# Side-chain replacements in a minibinder against a DUF2507 protein

The starting design was a helical minibinder of 94 residues, modelled against a DUF2507 domain-containing protein from Bacillaceae. Structures and outcomes alike were computed, so no statement about binding here rests on an experiment.

Target sequence: MQKKMQEFDKDYMEQLITHGAGHDILRFVSLPDLLGENASSILYVMGKKLARKVNPTSMEQVEDFFIQMGWGNLSLIKQKRHEMTFELSGAPVVHRWNVGVGQEYRMEAGFLAASIEQIKELACECVDENVPKKEHVQFNVYFAKED

Starting binder: SEDKDTEENKKKSKVLLRKLRKVLKEFEDLLKEVGEGNFEIRSLRKQTKEVIEAIEAGNATKKEIKQFEVKLPRLEHELKIQLRIAAEEKKKKQ

Structure prediction before any mutation:
């Protein structure tokens, strides 16, 4: 019954989209409360596992998935040899800040790291950082240096 | 070729250990300042210790060393964030 193509199909994903408050309360309030003191580490691993299941093959697919999940608009703003910097912005990010949620994006950082590792075949890790003055989140992705 | 790769891994391991031990010390000092109730810093301390222990075990593969090389700057960045948060909280209490 469940097929891999259904997990990536845009029409199928749009049928799964529910009210945004349900996502935000579960993701940013209930889940961290349940996970307790290791929430940050567990959420990061959850994001990596999700990326492996979703298996995006291009950055365009990653950006589309961020929109479909209600995470926000993801944009590459800086690229160096061994790191990439992304901005996460848009109405969902601003709204979360206005109501006092969205203090961490660890799961989304894990998803981004594993997605980029799959696409580029280079080991990497990602750090999320809130930028309150700009009402967006910054993701810093780090790669191993080549010898 | 294999001897060269193994010697390079030992060299990378020494550099990683030196930097990771410095980061660990800074997380430990920060916990003394803010208290052991800060679960985020405790988690980062634990993650740093786990990488150190994996390298000290002495059998890390080339792939594992590369993974540790990306974890180090991540942990360094997380330390920077936590230092900034602690400094801002100290200002608010003044």
């Amino acid at each position: 019954m469940q097929k891999k193509m259904q997990e990536f199909d845009k029409d199928y994903m749009e049928q799964l989209i529910t009210h945004g408050a349900g996502h935000d309360i579960l993701r940013f309030v209930s889940l961290p409360d349940l996970l307790g003191e290791n929430a940050s580490s567990i959420l990061y691993v959850m994001g990596k596992k999700l990326a492996r299941k979703v298996n995006p093959t291009s950055m365009e697919q990653v950006e589309d998935f961020f929109i479909q999940m209600g995470w926000g608009n993801l944009s590459l703003i800086k690229q160096k040899r061994h790191e990439m910097t992304f901005e996460l912005s848009g109405a969902p990010v601003v709204h979360r800040w206005n109501v006092g949620v969205g203090q961490e994006y660890r799961m989304e950082a894990g998803f981004l790291a594993a997605s980029i590792e799959q696409i580029k075949e280079l080991a990497c890790e990602c750090v999320d950082e809130n930028v309150p003055k700009k009402e967006h989140v910054q993701f810093n992705v780090y790669f191993a240096k080549e010898d | 070729s294999e001897d060269k790769d193994t010697e390079e891994n030992k060299k990378k391991s020494k550099v990683l250990l030196r930097k990771l031990r410095k980061v660990l010390k800074e997380f430990e000092d920060l916990l003394k300042e803010v208290g052991e109730g800060n679960f985020e810093i405790r988690s980062l301390r634990k993650q740093t210790k786990e990488v150190i222990e994996a390298i000290e075990a002495g059998n890390a593969t080339k792939k594992e060393i590369k993974q540790f090389e990306v974890k180090l700057p991540r942990l360094e960045h997380e330390l920077k964030i936590q230092l900034r948060i602690a400094a801002e909280e100290k200002k608010k209490k003044q």

The binder's third helix lay along the target's strands. Binder V70 packed against target A123 to E125 and Y142 to A144, with K71, P73, R74, H77, E78, I81 and R84 continuing the contact face. The second helix met the target around E37, S40 and S41, while the first approached target D147. Each trial was made on the baseline, the best design up to that point.

## Trial 1: E to F at position 40, E to R at position 78

This pair of replacements was predicted to impair binding. Binder E40 had hydrogen-bonded to target S40, while E78 had formed a salt bridge with target R106 and packed on V127. The variant could not be placed reliably. Phenylalanine cannot keep that hydrogen bond, and arginine would face a like charge, so either might have been responsible.

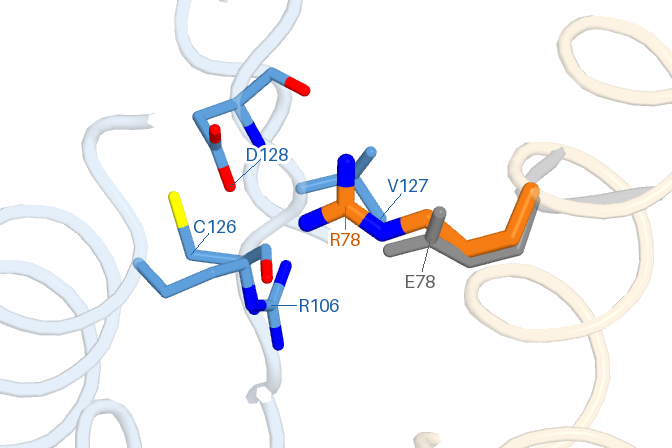
E to R at position 78, overlaid on the baseline pose, with the old side chain gray, the new one orange and target R106, C126, V127 and D128 blue. In every panel, a dashed line is a polar contact in that particular model; the text follows the consensus of the predictions, so the two can differ.

## Trial 2: F to N at position 39, V to W at position 70

The variant underperformed in silico, and its position on the target was uncertain. Binder F39, in the second helix, had rested against target E37, and V70 had nestled against the strands. Tryptophan may have been too bulky for the valine's site, although the loss of the ring at 39 could also have mattered.

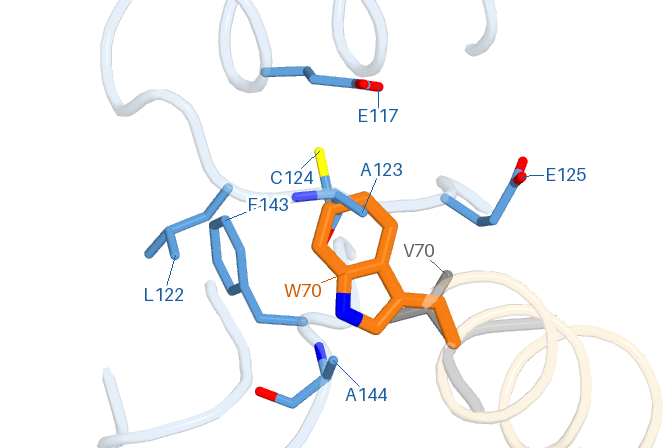
V to W at position 70, overlaid on the baseline pose near target A123, C124, E125, F143 and A144.

## Trial 3: E to Y at position 8, E to R at position 78

The result was a predicted loss, with no dependable pose. Tyrosine removed a charge on the first helix that had sat near the similarly negative target D147. Any relief there apparently failed to offset putting arginine opposite target R106, though the two effects were not separated.

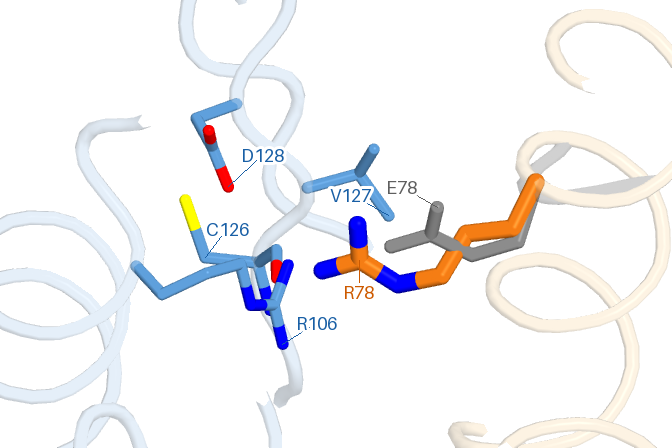
E to R at position 78, overlaid on the baseline pose beside target R106, V127 and D128.

## Trial 4: K to Y at position 66, R to I at position 74

The modelled interface deteriorated, leaving the binder's placement in doubt. Binder K66 had only grazed target A144, whereas R74 had packed on E125 and V127 despite the nearby positive charge of R106. The shorter isoleucine may have sacrificed useful reach, but the tyrosine's share was unknown.

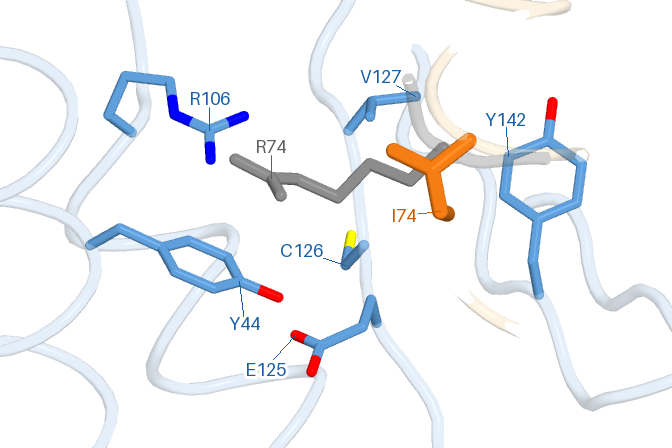
R to I at position 74, among target Y44, R106, E125, V127 and Y142.

## Trial 5: S to L at position 43, E to R at position 78

This design was predicted to bind worse and had no well-defined pose. Binder S43 had lightly brushed target E37 and S41, where leucine might have been crowded. Arginine at 78 had now accompanied different partners in repeated losses, pointing to repulsion from target R106 without proving it.

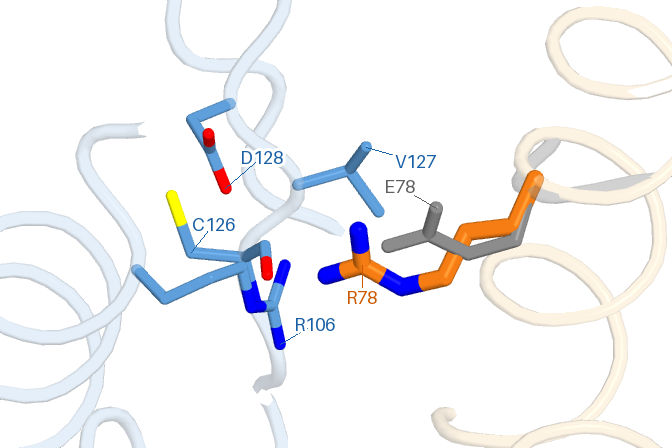
E to R at position 78, superimposed on the baseline pose near target R106, C126 and V127.

## Trial 6: E to I at position 78

On its own, this replacement was predicted to impair binding. No trustworthy pose emerged. Isoleucine could in principle pack on target V127, but it offers R106 no polar partner, suggesting that hydrophobic contact alone was insufficient here.

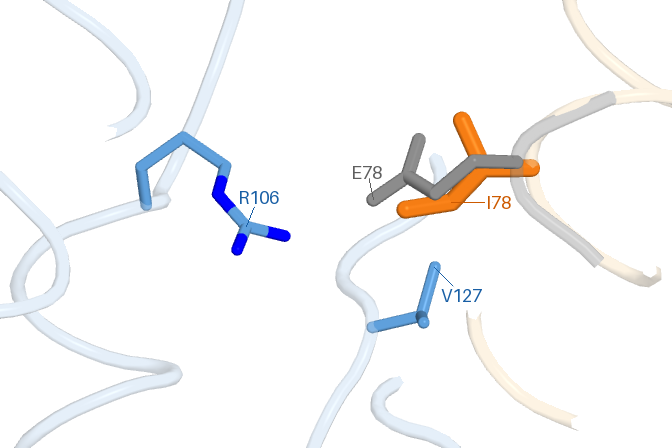
E to I at position 78, overlaid on the baseline pose beside target R106 and V127.

## Trial 7: K to R at position 71, R to L at position 84

Together these underperformed in silico, without a reliable placement. Binder K71 had packed on target E125, and R84, farther along the third helix, had formed a salt bridge with E129. The first replacement conserved the charge, making the loss of that bridge the likelier cause, though neither was tested alone.

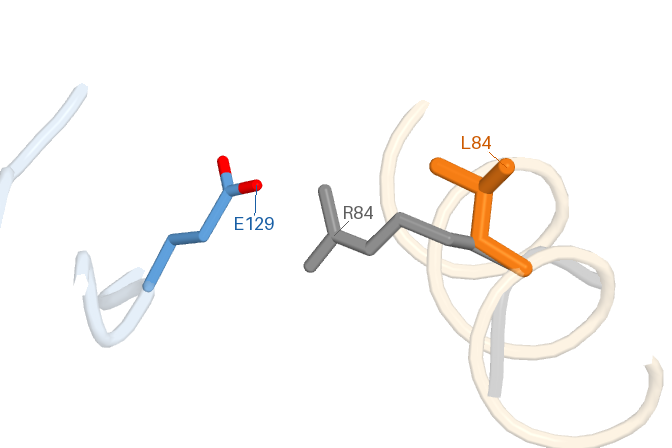
R to L at position 84, overlaid on the baseline pose opposite target E129.

## Trial 8: H to L at position 77

The modelled interface deteriorated, and the pose became uncertain. Binder H77 had packed on target V127 and Y142 while hydrogen-bonding to E129, N140 and Y142. Leucine has neither a flat ring nor polar side-chain atoms, and the site probably depended on one or both.

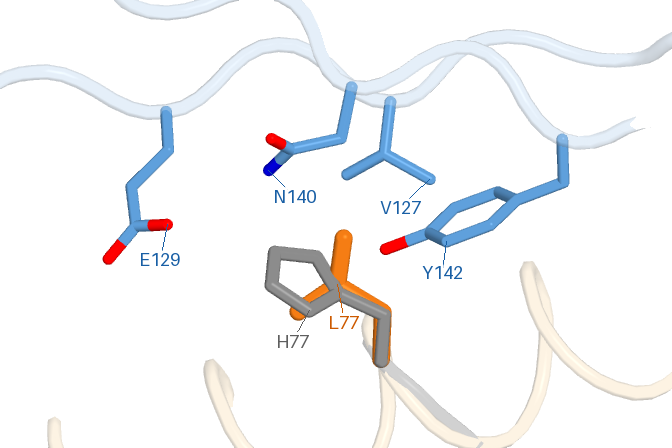
H to L at position 77, overlaid on the baseline pose among target V127, E129, N140 and Y142.

## Trial 9: E to Y at position 8, V to E at position 70

This combination brought a predicted loss and no credible pose. Glutamate at 70 would put a charge into the valine's packing site, close to the acidic target E125. That plausibly outweighed any benefit of removing the binder's charge near target D147.

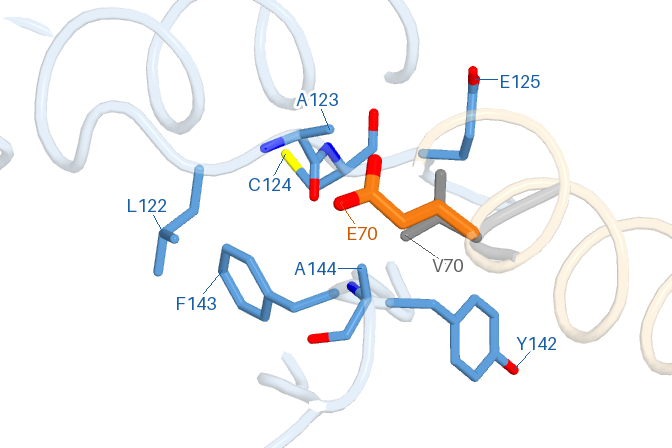
V to E at position 70, overlaid on the baseline pose near target A123, E125, Y142 and F143.

## Trial 10: Q to E at position 47, K to R at position 62

The pair was predicted to bind far better and became the baseline. Binder Q47, in the second helix, had hydrogen-bonded to target S41, yet neither E47 nor R62 made a persistent contact, and K62 had made none either. Elsewhere, binder K71 gained a salt bridge with target E125, and H77 exchanged its hydrogen bond to N140 for packing. These shifts did not readily explain so large a gain, and neither replacement could be credited alone.

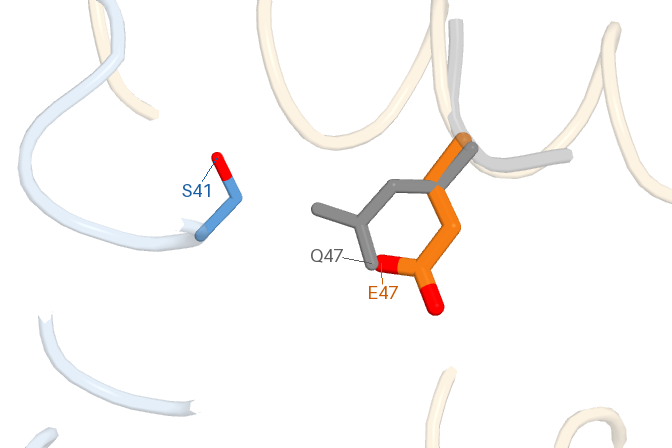
Q to E at position 47, beside target S41.

## Trial 11: S to G at position 43, H to Q at position 77

The variant underperformed badly in silico and could not be positioned with confidence. Glutamine can hydrogen-bond, but lacks the ring that binder H77 had laid against target V127, N140 and Y142. With the leucine result, this suggested that shape and polarity mattered together. Glycine at 43, at the rim of the interface, might also have loosened the second helix.

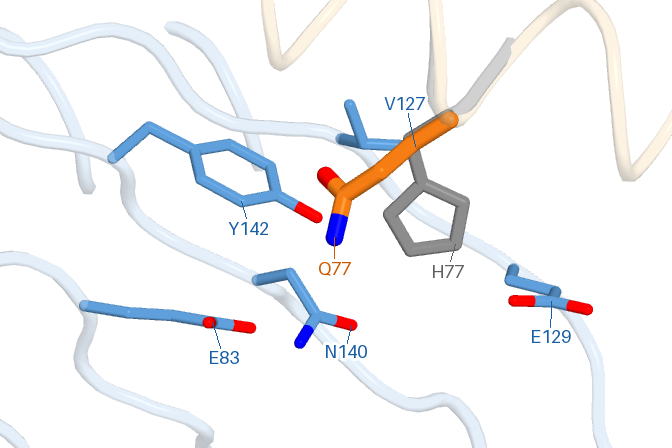
H to Q at position 77, overlaid on the baseline pose among target V127, E129, N140 and Y142.

## Trial 12: E to Q at position 8, K to L at position 71

A large predicted loss followed, with no settled pose. Binder E8 had no lasting target contact in this baseline, whereas K71 both packed on target E125 and formed a salt bridge with it. Removing positive charge beside that glutamate seemed the more probable cause.

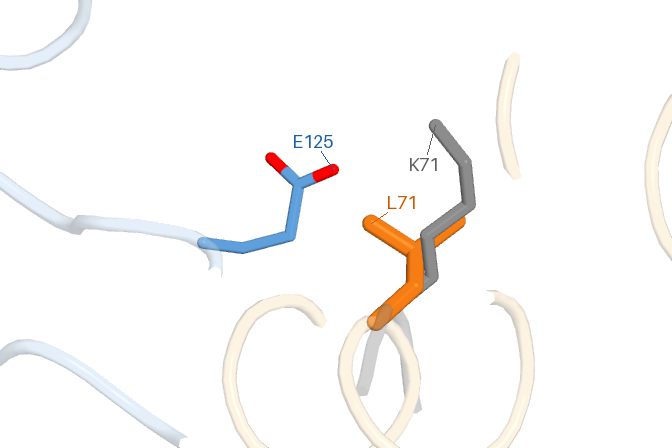
K to L at position 71, overlaid on the baseline pose beside target E125.

## Trial 13: Q to R at position 67

This replacement was predicted to improve binding and was carried forward. On the third helix, glutamine had only skimmed target E117, A123 and E125. Arginine formed salt bridges with both glutamates, packed on A123 and hydrogen-bonded to the backbone of C124. Binder K66 also gained a hydrogen bond to the backbone of target K145, while K71 lost its bridge to E125. A long, positive side chain appeared to suit this acidic patch despite the nearby target K48.

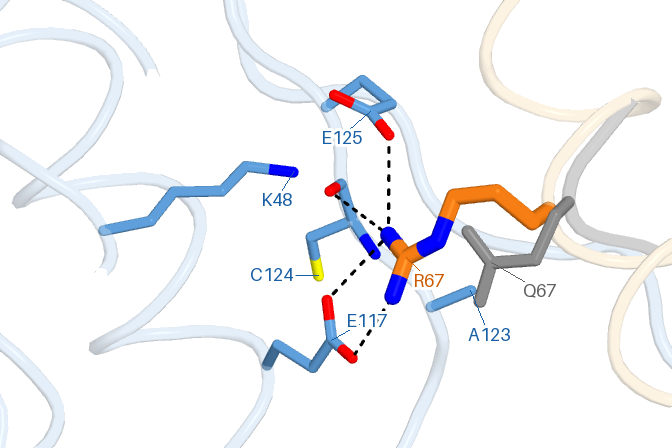
Q to R at position 67, among target K48, E117, A123, C124 and E125.

## Trial 14: F to V at position 39, V to E at position 70

The modelled interface deteriorated sharply, and no reliable pose remained. Binder F39 had packed on target G36 and E37, which the smaller valine might not reach. Glutamate at 70 again placed a negative charge near target E125. Its recurrence in a loss made it suspect, although it was never isolated.

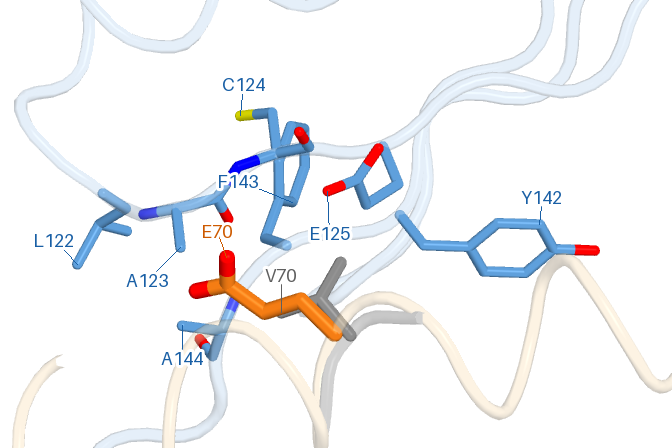
V to E at position 70, superimposed on the baseline pose near target C124, E125, Y142 and A144.

## Trial 15: P to I at position 73, E to Y at position 78

The variant outperformed the baseline in silico, and both replacements were kept. Binder I73 packed on target Y142 as proline had, and may have allowed a more regular helix. E78 had paired with target R106 but lay near the negative D128. Y78 hydrogen-bonded to both, including the backbone of D128, and packed on R106 and V127. A neutral, polar ring plausibly suited these mixed charges, though the gain belonged to the pair.

The second helix's contacts also changed. Binder S43 gained hydrogen bonds to the backbone of target G36 and E37, while F39 lost its packing there and E40 lost its bond to S40.

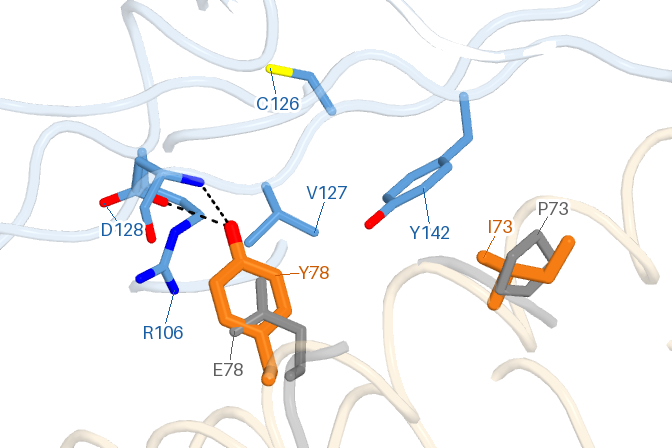
E to Y at position 78 and P to I at position 73, with target R106, V127, D128 and Y142.

## The resulting design

The design from trial 15 was the best overall, with a confidently modelled interface and far better predicted binding than the start. It carried E47, R62, R67, I73 and Y78.

Final binder: SEDKDTEENKKKSKVLLRKLRKVLKEFEDLLKEVGEGNFEIRSLRKETKEVIEAIEAGNATRKEIKRFEVKLIRLEHYLKIQLRIAAEEKKKKQ

In this complex, binder E47 did hydrogen-bond to target S40 and the backbone of S41. Binder R62 and K66 formed salt bridges with target D147, and E40 formed one with R106.

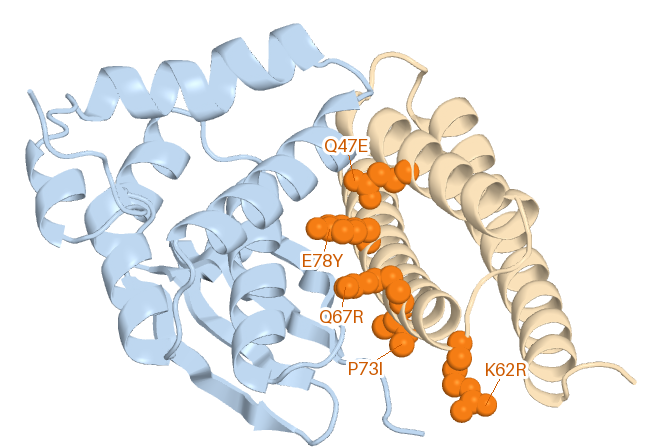
The whole final complex, with the target pale blue, the binder pale orange and side chains differing from the start as orange spheres.

## What this target wants from a binder

The predictions favored a helix along the target's strands, with arginine at binder position 67 reaching target E117 and E125, and histidine at 77 against V127, N140 and Y142. These had the most direct support, from single replacements. Position 78 appeared to need a polar partner for target R106, supplied by glutamate or, alongside I73, by tyrosine.

Paired replacements more tentatively favored a compact hydrophobic residue at 70, long basic side chains at 71 and 74, and arginine at 84 facing target E129. E47 and R62 were favored together, for unclear reasons.

The predictions argued against leucine at 77 and isoleucine at 78. With less certainty, they also discouraged arginine at 78, glutamine at 77, tryptophan or glutamate at 70, and purely hydrophobic side chains at 71, 74 and 84.